# Reshaping a minibinder against a Bordetella avium exported protein

The target was an exported protein from the bacterium Bordetella avium, or possibly one domain of it.

Target sequence: MRRLLPSLALSLFALNAHSAPPSQNAPGQPAAMQATLLQGKLTFNLPEGFNARELPAGRTEEGTAGASGNIYANPQTRQIVVVAEAPVSDDATDDDKRFLSHAAQGYVRQQKQAAPDYRVTKEETIQIKGMNVHRIDATGTFAGSLSQNTSFLTRSGPRLGVVQVVSRESDAQGHADLVQRVLRGSR

Starting binder: MKITKVVFDAAIKENKIYVKVGDEPEQVFEISDSDAFMNYVYQELLKADGNEAELNLLSEDSEDMKAHLQHKIELGLEAFRTMNMPPQ

Modelled complex:
Amino acid sequence: MRRLLPSLALSLFALNAHSAPPSQNAPGQPAAMQATLLQGKLTFNLPEGFNARELPAGRTEEGTAGASGNIYANPQTRQIVVVAEAPVSDDATDDDKRFLSHAAQGYVRQQKQAAPDYRVTKEETIQIKGMNVHRIDATGTFAGSLSQNTSFLTRSGPRLGVVQVVSRESDAQGHADLVQRVLRGSR
Amino acid sequence: MKITKVVFDAAIKENKIYVKVGDEPEQVFEISDSDAFMNYVYQELLKADGNEAELNLLSEDSEDMKAHLQHKIELGLEAFRTMNMPPQ
């Protein structure tokens, strides 16, 4: 099962370091943006104030070959969203629910490696627009701050997709609102 | 606002990252475990009350791997600032 772990080694813990250009907001019109996963099978709208950065392409040396994505950061609300994809190994089960259950176990293991205080508080499989989505709610330290973390794992064919929503532990309402944007999707 | 920069002197050899901050003991991380490396970066930033980071990569490894790690440090610093610093 080592191949299932490379796609989950898309370390959401400080995945990438690159200077981001300044916000591209036009004067008087803050940028809202759409996040896209799995070539548009899952989309949602981020509120104003998020700045997008590309994650570095995955590398074999890190076990992330074929992985790609974006990180979105909002310094005003102190929230982060990671949207990432990785290939599904050739020997993965065709049963999406069994696949996602196994992927979630590996994902949780990696989150605990990155943050020893990571603790799952709720875990369930839901449907978003006809796709099975495994939702994981947790608490733990992210980027040096006590945080709430909601992760959505889903699959489309040969690709695993992950959305990770991170807010400060003290911002339950901001976290819930951002999570609802993922659940609601683009409209 | 006071700028406090933490400098990380690092080298890559045999798929490992050897890193130190000032006179502190050198730390070694597997490249395949980038979470461990970035967690060390965050702990050093917290310890120093730092809000900037600089990576000095001292290996003669490929420019591609150097750019990759610099990219990871820069995004990690942005995530750290987002989560830990007051809104501007």

The site spanned target strands bearing Arg53, Ile71 and Ile80, loops bearing Arg59 and Ala143, and the helical residues Glu62 and Ala114. The 88-residue binder met it with two helices, chiefly the second.

Nothing was measured at the bench: every structure and every effect on binding came from computation. A script chose the mutations, and each variant was compared with the parent sequence, the best design up to that point.

## 1. Positions 46, 78 and 79

The binder received phenylalanine in place of Leu46, glutamine in place of Glu78 and leucine in place of Ala79. On the target, Leu46 had rested against Gly144, Glu78 had formed a salt bridge with Arg53, and Ala79 had grazed Ile80 and Ala143.

Relative to the parent, these mutations were predicted to disfavor complex formation. The binder shifted, Phe46 drew away, and Leu79 reached the target's Ile71, Ile80 and Phe142. Gln78 still hydrogen-bonded to Arg53, but losing the charge pairing may have outweighed the new packing.

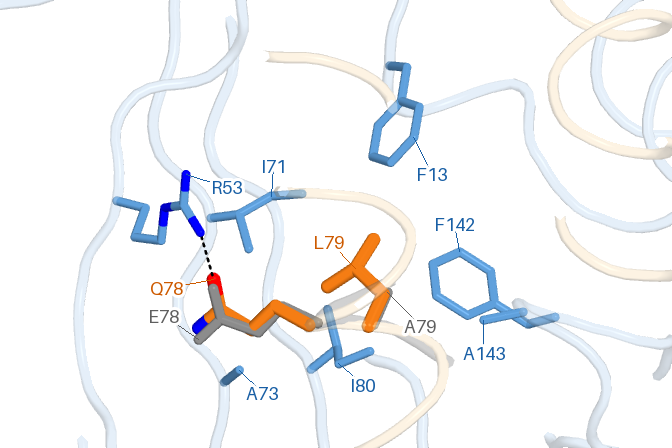
Gln78 and Leu79 (orange) replace the old side chains (gray) near target Arg53, Ile71 and Ile80 (blue). Only one of the repeated predictions is pictured each time, with dashes for its possible hydrogen bonds; the text follows the consensus of the predictions, so the two can differ.

## 2. Positions 35, 76 and 79

Glycine went in place of Asp35, aspartate in place of Gly76 and tyrosine in place of Ala79. Asp35 had hydrogen-bonded to target Ser11 and leaned on Ala114, Gly76 had skimmed Asn16 and Ala17, and Ala79 had lain near Ile80.

With these changes, predicted binding went down. Tyr79 settled against the target's Ile80, but Gly35 and Asp76 made only glancing contacts. Glycine removed a hydrogen bond and may also have loosened the first helix.

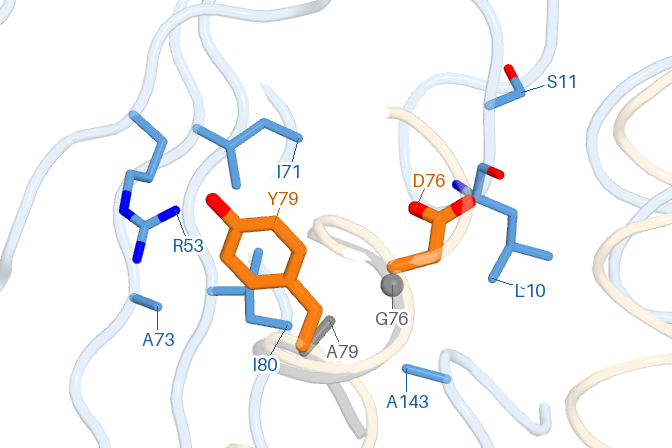
Tyr79 and Asp76 with target Ser11, Ile71 and Ile80.

## 3. Positions 65, 71 and 87

This variant had aspartate in place of Met65, lysine in place of His71 and serine in place of Pro87. The originals had touched the target at Arg59 and Glu61, at Pro56, and at Gln76, respectively.

The trio was predicted to leave binding about unchanged, so the parent stayed. Lys71 moved to target Asn16, and Ser87 kept Gln76. Asp65 took over the salt bridge to target Arg59 from the binder's Asp64, probably an even trade.

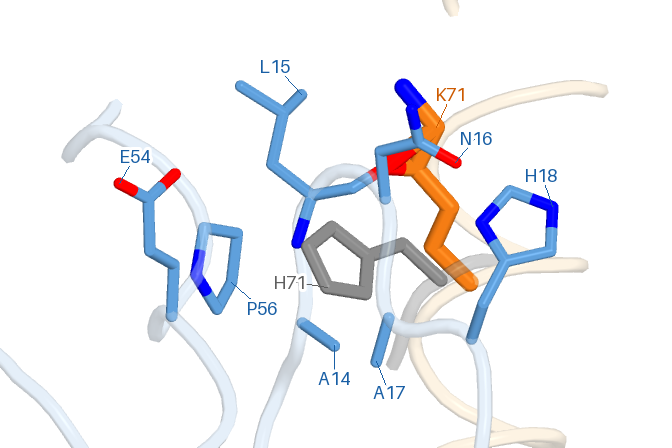
Lys71 with target Asn16 and Pro56.

## 4. Positions 38, 42 and 70

The mutations were phenylalanine in place of Met38, arginine in place of Tyr42 and leucine in place of Gln70. Only Tyr42 had made steady contact, against target Ala143.

The prediction was a step back from the parent. Arg42 scarcely reached Ala143, and the other two stayed clear of the target. A flexible, charged side chain probably covered alanine's methyl group less well than a ring.

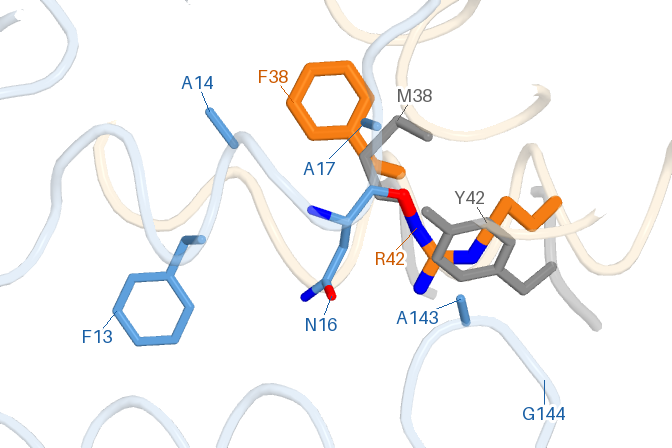
Arg42 and Phe38 with target Phe13, Ala143 and Gly144.

## 5. Positions 72, 78 and 79

Isoleucine went in place of Lys72, glycine in place of Glu78 and phenylalanine in place of Ala79. Lys72 and Glu78 had formed salt bridges with target Glu62 and Arg53, while Ala79 had brushed Ile80.

Computed affinity came out far behind, and no reliable binding arrangement emerged. Removing two charge pairs while putting glycine into the main binding helix plausibly cost too much.

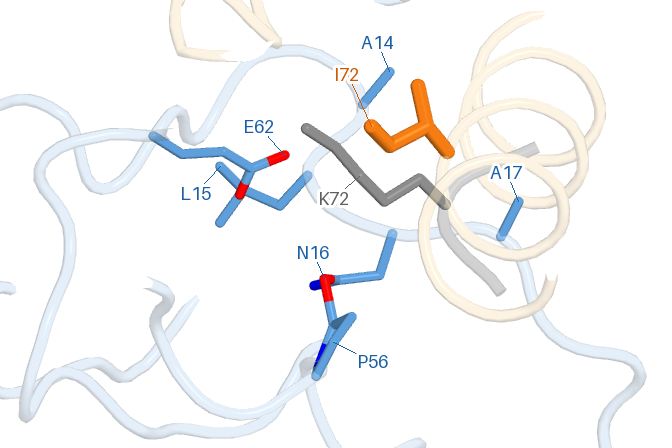
Ile72, laid onto the parent's pose, with target Asn16 and Glu62.

## 6. Positions 42, 83 and 84

The binder took glutamine in place of Tyr42, tyrosine in place of Met83 and histidine in place of Asn84. Tyr42 and Asn84 had both met target Ala143. Met83 had nestled against Ile80, Ser167 and Arg168, with a backbone hydrogen bond to the last.

Modelled recognition of the target was much poorer. Gln42 and His84 retained Ala143, but the binder moved and Tyr83 lay against target Phe142, Ser145 and Arg168. A rigid ring may not have fitted where flexible methionine had.

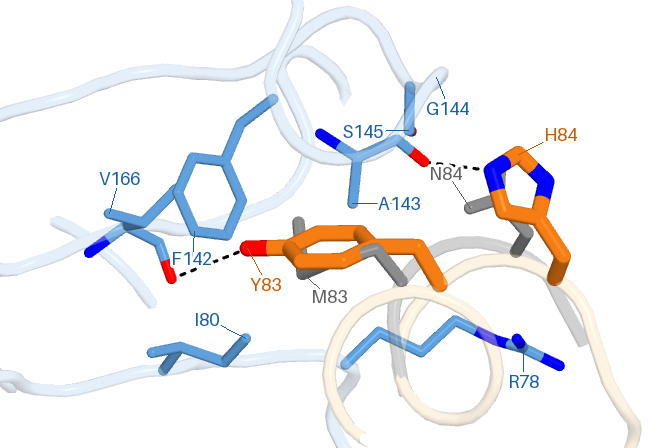
Tyr83 and His84 with target Ile80, Phe142, Ala143 and Ser145.

## 7. Positions 74, 75 and 79

Here arginine stood in place of Glu74, phenylalanine in place of Leu75 and leucine in place of Ala79. On the target, Glu74 had touched His18, Leu75 had sat among Asn16, Ala17, His18, Arg53 and Leu55, and Ala79 had grazed Ile80.

These mutations seemed, in the prediction, to leave complex formation largely unaffected, and were not kept. Phe75 and Leu79 both reached target Ile71, while Arg74 lost contact and a shift loosened the binder's Met65 and His68. New hydrophobic packing may have balanced those losses.

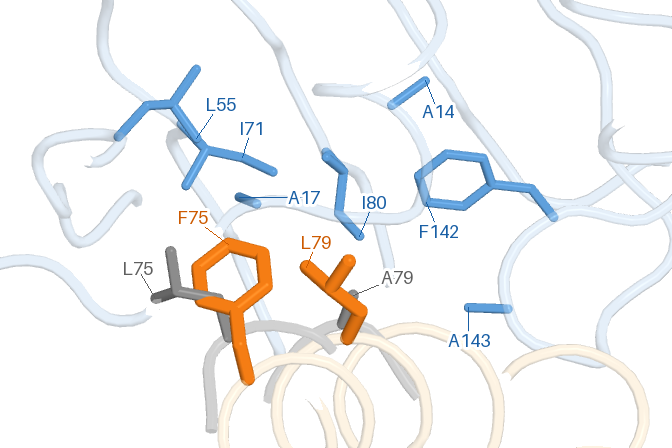
Phe75 and Leu79 with target Ala17, Ile71 and Ile80.

## 8. Positions 15, 70 and 78

Threonine went in place of Asn15, asparagine in place of Gln70 and aspartate in place of Glu78. Asn15 had skimmed target Glu61, Gln70 had lacked a steady partner, and Glu78 had paired with Arg53.

Binding was expected to fall. Thr15 lost contact, Asn70 grazed target His18, and Asp78, one carbon shorter than glutamate, missed Arg53 in this pose. The broken salt bridge was a likely contributor.

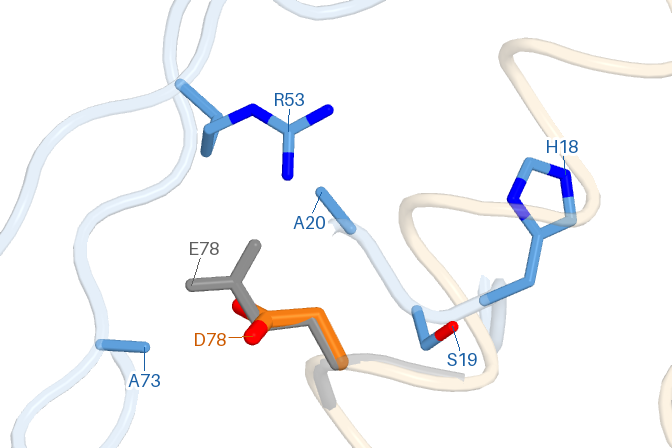
Asp78 with target His18, Arg53 and Ala73.

## 9. Positions 15, 75 and 83

This variant carried valine in place of Asn15, glutamate in place of Leu75 and alanine in place of Met83. Asn15 had hardly met the target, whereas Leu75 and Met83 had packed broadly, around its Leu55 and Ile80 respectively.

The set was predicted to weaken binding sharply, and the complex could not be modelled with confidence. Charging one hydrophobic anchor and truncating another probably left too little to hold the helix.

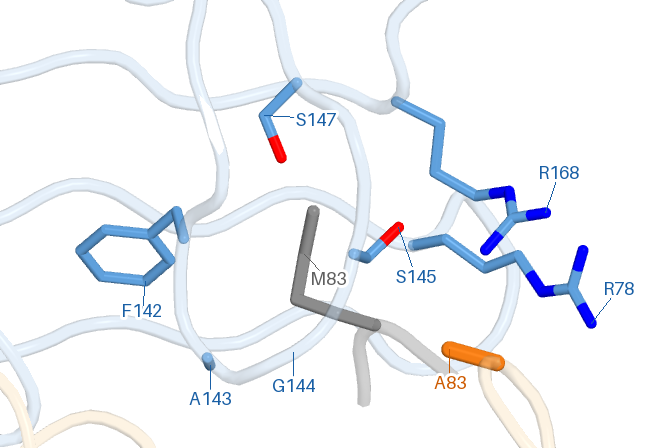
Ala83, laid onto the parent's pose, with target Phe142, Ser145 and Arg168.

## 10. Positions 75, 78 and 84

The changes were glutamate in place of Leu75, glutamine in place of Glu78 and alanine in place of Asn84. The old residues had engaged the target's Leu55 patch, Arg53 and Ala143 backbone, respectively.

The computed result was a large regression. The binder adopted a different pose, with Glu75 unpartnered, Gln78 grazing target Glu62 and Ala84 against target Val82. Burying a carboxylate is costly, which may have helped dislodge the helix.

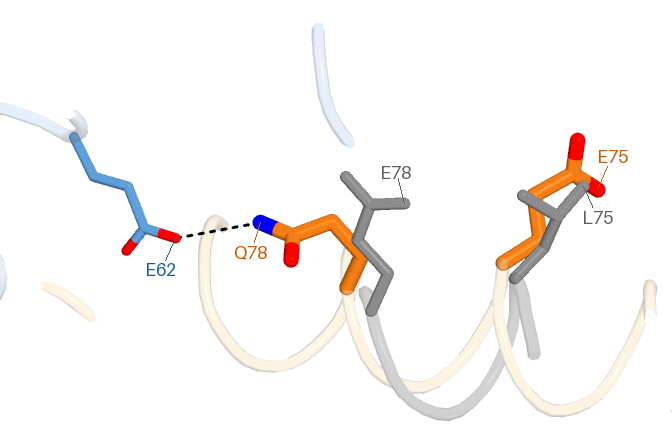
Glu75 and Gln78 with target Glu62, the old binder laid onto the new pose.

## 11. Positions 33, 52 and 67

Asparagine went in place of Asp33, valine in place of Glu52 and glutamate in place of Ala67. Only Asp33 had approached the target, lightly, at Gln113.

Predicted affinity came out ahead, and this variant became the parent sequence. None of the new residues contacted the target steadily, though the pose shifted and the binder's Lys72 reached target Phe13. Valine suits a strand such as the one holding position 52, but the contacts did not explain the gain.

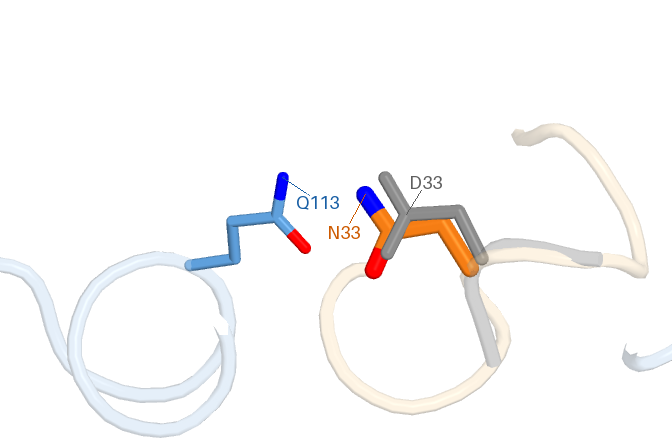
Asn33 with target Gln113.

## 12. Positions 42, 51 and 55

The binder gained phenylalanine in place of Tyr42, valine in place of Asn51 and phenylalanine in place of Leu55. Tyr42 had rested on target Ala143, while the two strand residues had no steady target contact.

Modelled recognition was better, and all three mutations were carried forward. Phe42 kept Ala143, and the other two stayed off the interface. As the binder shifted, its Asn39 hydrogen-bonded to the backbone of target Ala114, while its Asp35 released Ser11. The strand mutations may have acted indirectly through the fold.

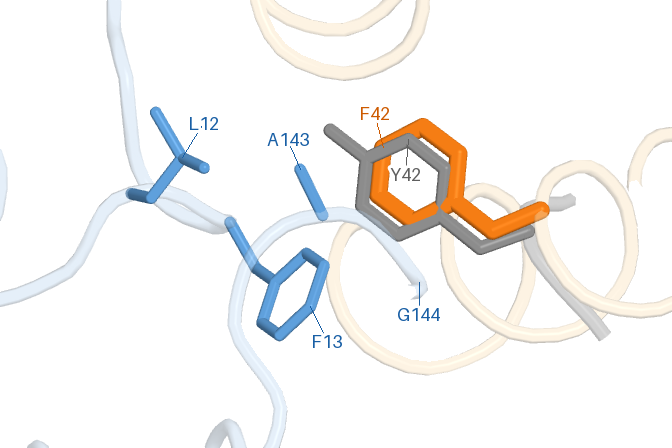
Phe42 with target Phe13, Ala143 and Gly144.

## 13. Positions 42, 65 and 78

Tyrosine returned in place of Phe42, with serine in place of Met65 and aspartate in place of Glu78. These positions had contacted target Ala143, Arg59 and Arg53, respectively.

The changes were predicted to have little effect on complex formation, and the parent stood. Tyr42 held Ala143, suggesting that either ring served, and Ser65 only brushed Arg59. Unlike in variant 8, Asp78 did reach Arg53, so the salt bridge seemed to matter more than which acid supplied it.

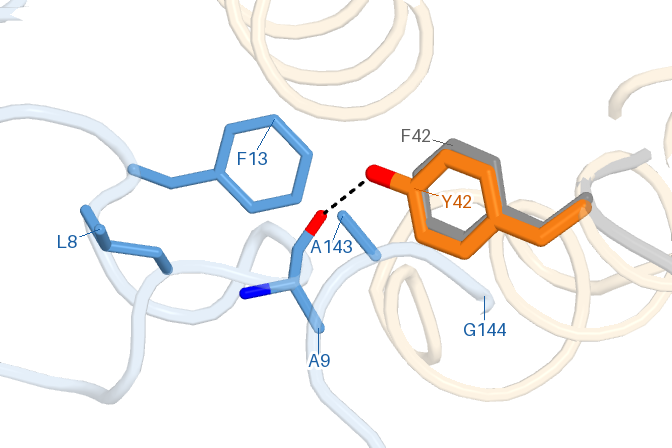
Tyr42 with target Phe13, Ala143 and Gly144.

## 14. Positions 35, 39 and 67

Arginine went in place of Asp35, isoleucine in place of Asn39 and leucine in place of Glu67. Asp35 had leaned on target Ala114 and Asn39 had hydrogen-bonded to its backbone, while Glu67 had no steady partner.

Computed binding dropped. The pose shifted, Arg35 moved to target Pro116, and neither Ile39 nor Leu67 held the target. Isoleucine's side chain cannot hydrogen-bond, so the first helix probably lost a useful tether.

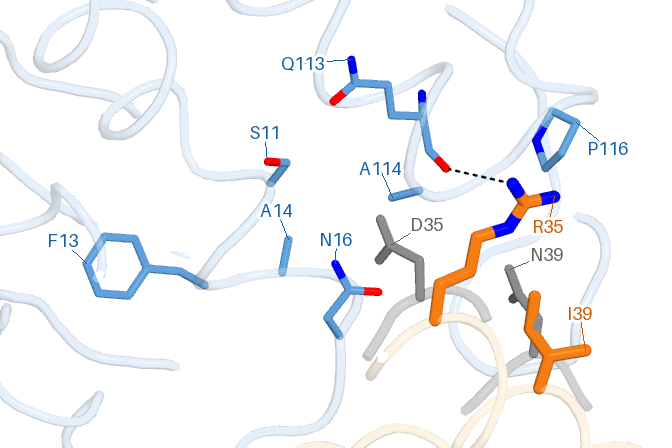
Arg35 and Ile39 with target Gln113, Ala114 and Pro116.

## 15. Positions 64, 67 and 80

This variant had glutamate in place of Asp64, serine in place of Glu67 and threonine in place of Phe80. Asp64 had paired with target Arg59, Glu67 had stayed clear, and Phe80 had grazed Ala143.

The combination was predicted to weaken binding greatly. Glu64 formed no salt bridge, and the binder shifted, its Asn39 and Phe42 losing their target contacts. Thr80 still grazed Ala143, so Phe80 may have mattered mainly as support within the binder.

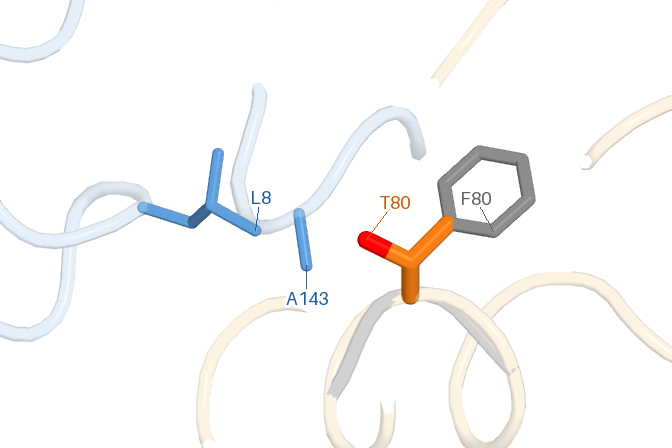
Thr80 with target Leu8 and Ala143.

## What this target wants from a binder

The best design was variant 12, with a confidently modelled interface and far better predicted binding than the start. It carried Asn33, Phe42, Val51, Val52, Phe55 and Glu67, of which only Phe42 steadily touched the target.

Final sequence: MKITKVVFDAAIKENKIYVKVGDEPEQVFEISNSDAFMNYVFQELLKADGVVAEFNLLSEDSEDMKEHLQHKIELGLEAFRTMNMPPQ

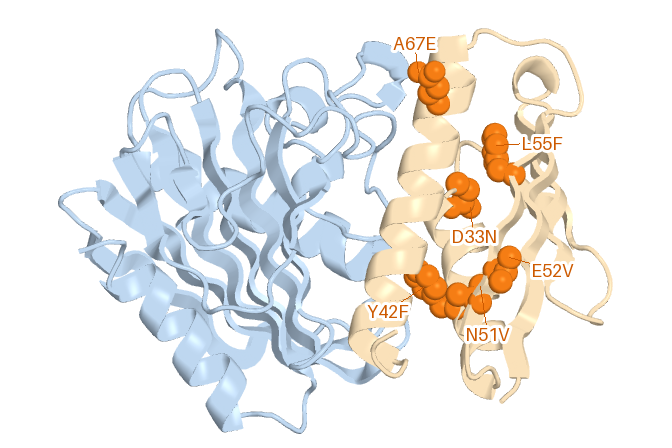
The final complex, with the target pale blue, the binder pale orange and the mutated side chains as orange spheres.

Because mutations came in threes, each position's role remained an inference. The predictions favored a second helix with a hydrophobic residue at 75, against target Leu55 and Ile71, and methionine at 83, against Ile80. Around these they favored complementary charges: acids at 64 and 78 for target Arg59 and Arg53, and Lys72 for Glu62. The binder's His68 also hydrogen-bonded to Glu62, and its Thr82 packed against Ile80, though neither was varied.

Elsewhere, the predictions favored an aromatic ring at 42 over target Ala143, and asparagines at 39 and 84 for the backbones of Ala114 and Ala143. Position 65 appeared tolerant, and extra bulk at 79 never came with a gain. They argued against a charge at 75, a ring or a stub at 83, threonine at 80, and any change that broke the salt bridge to target Arg53.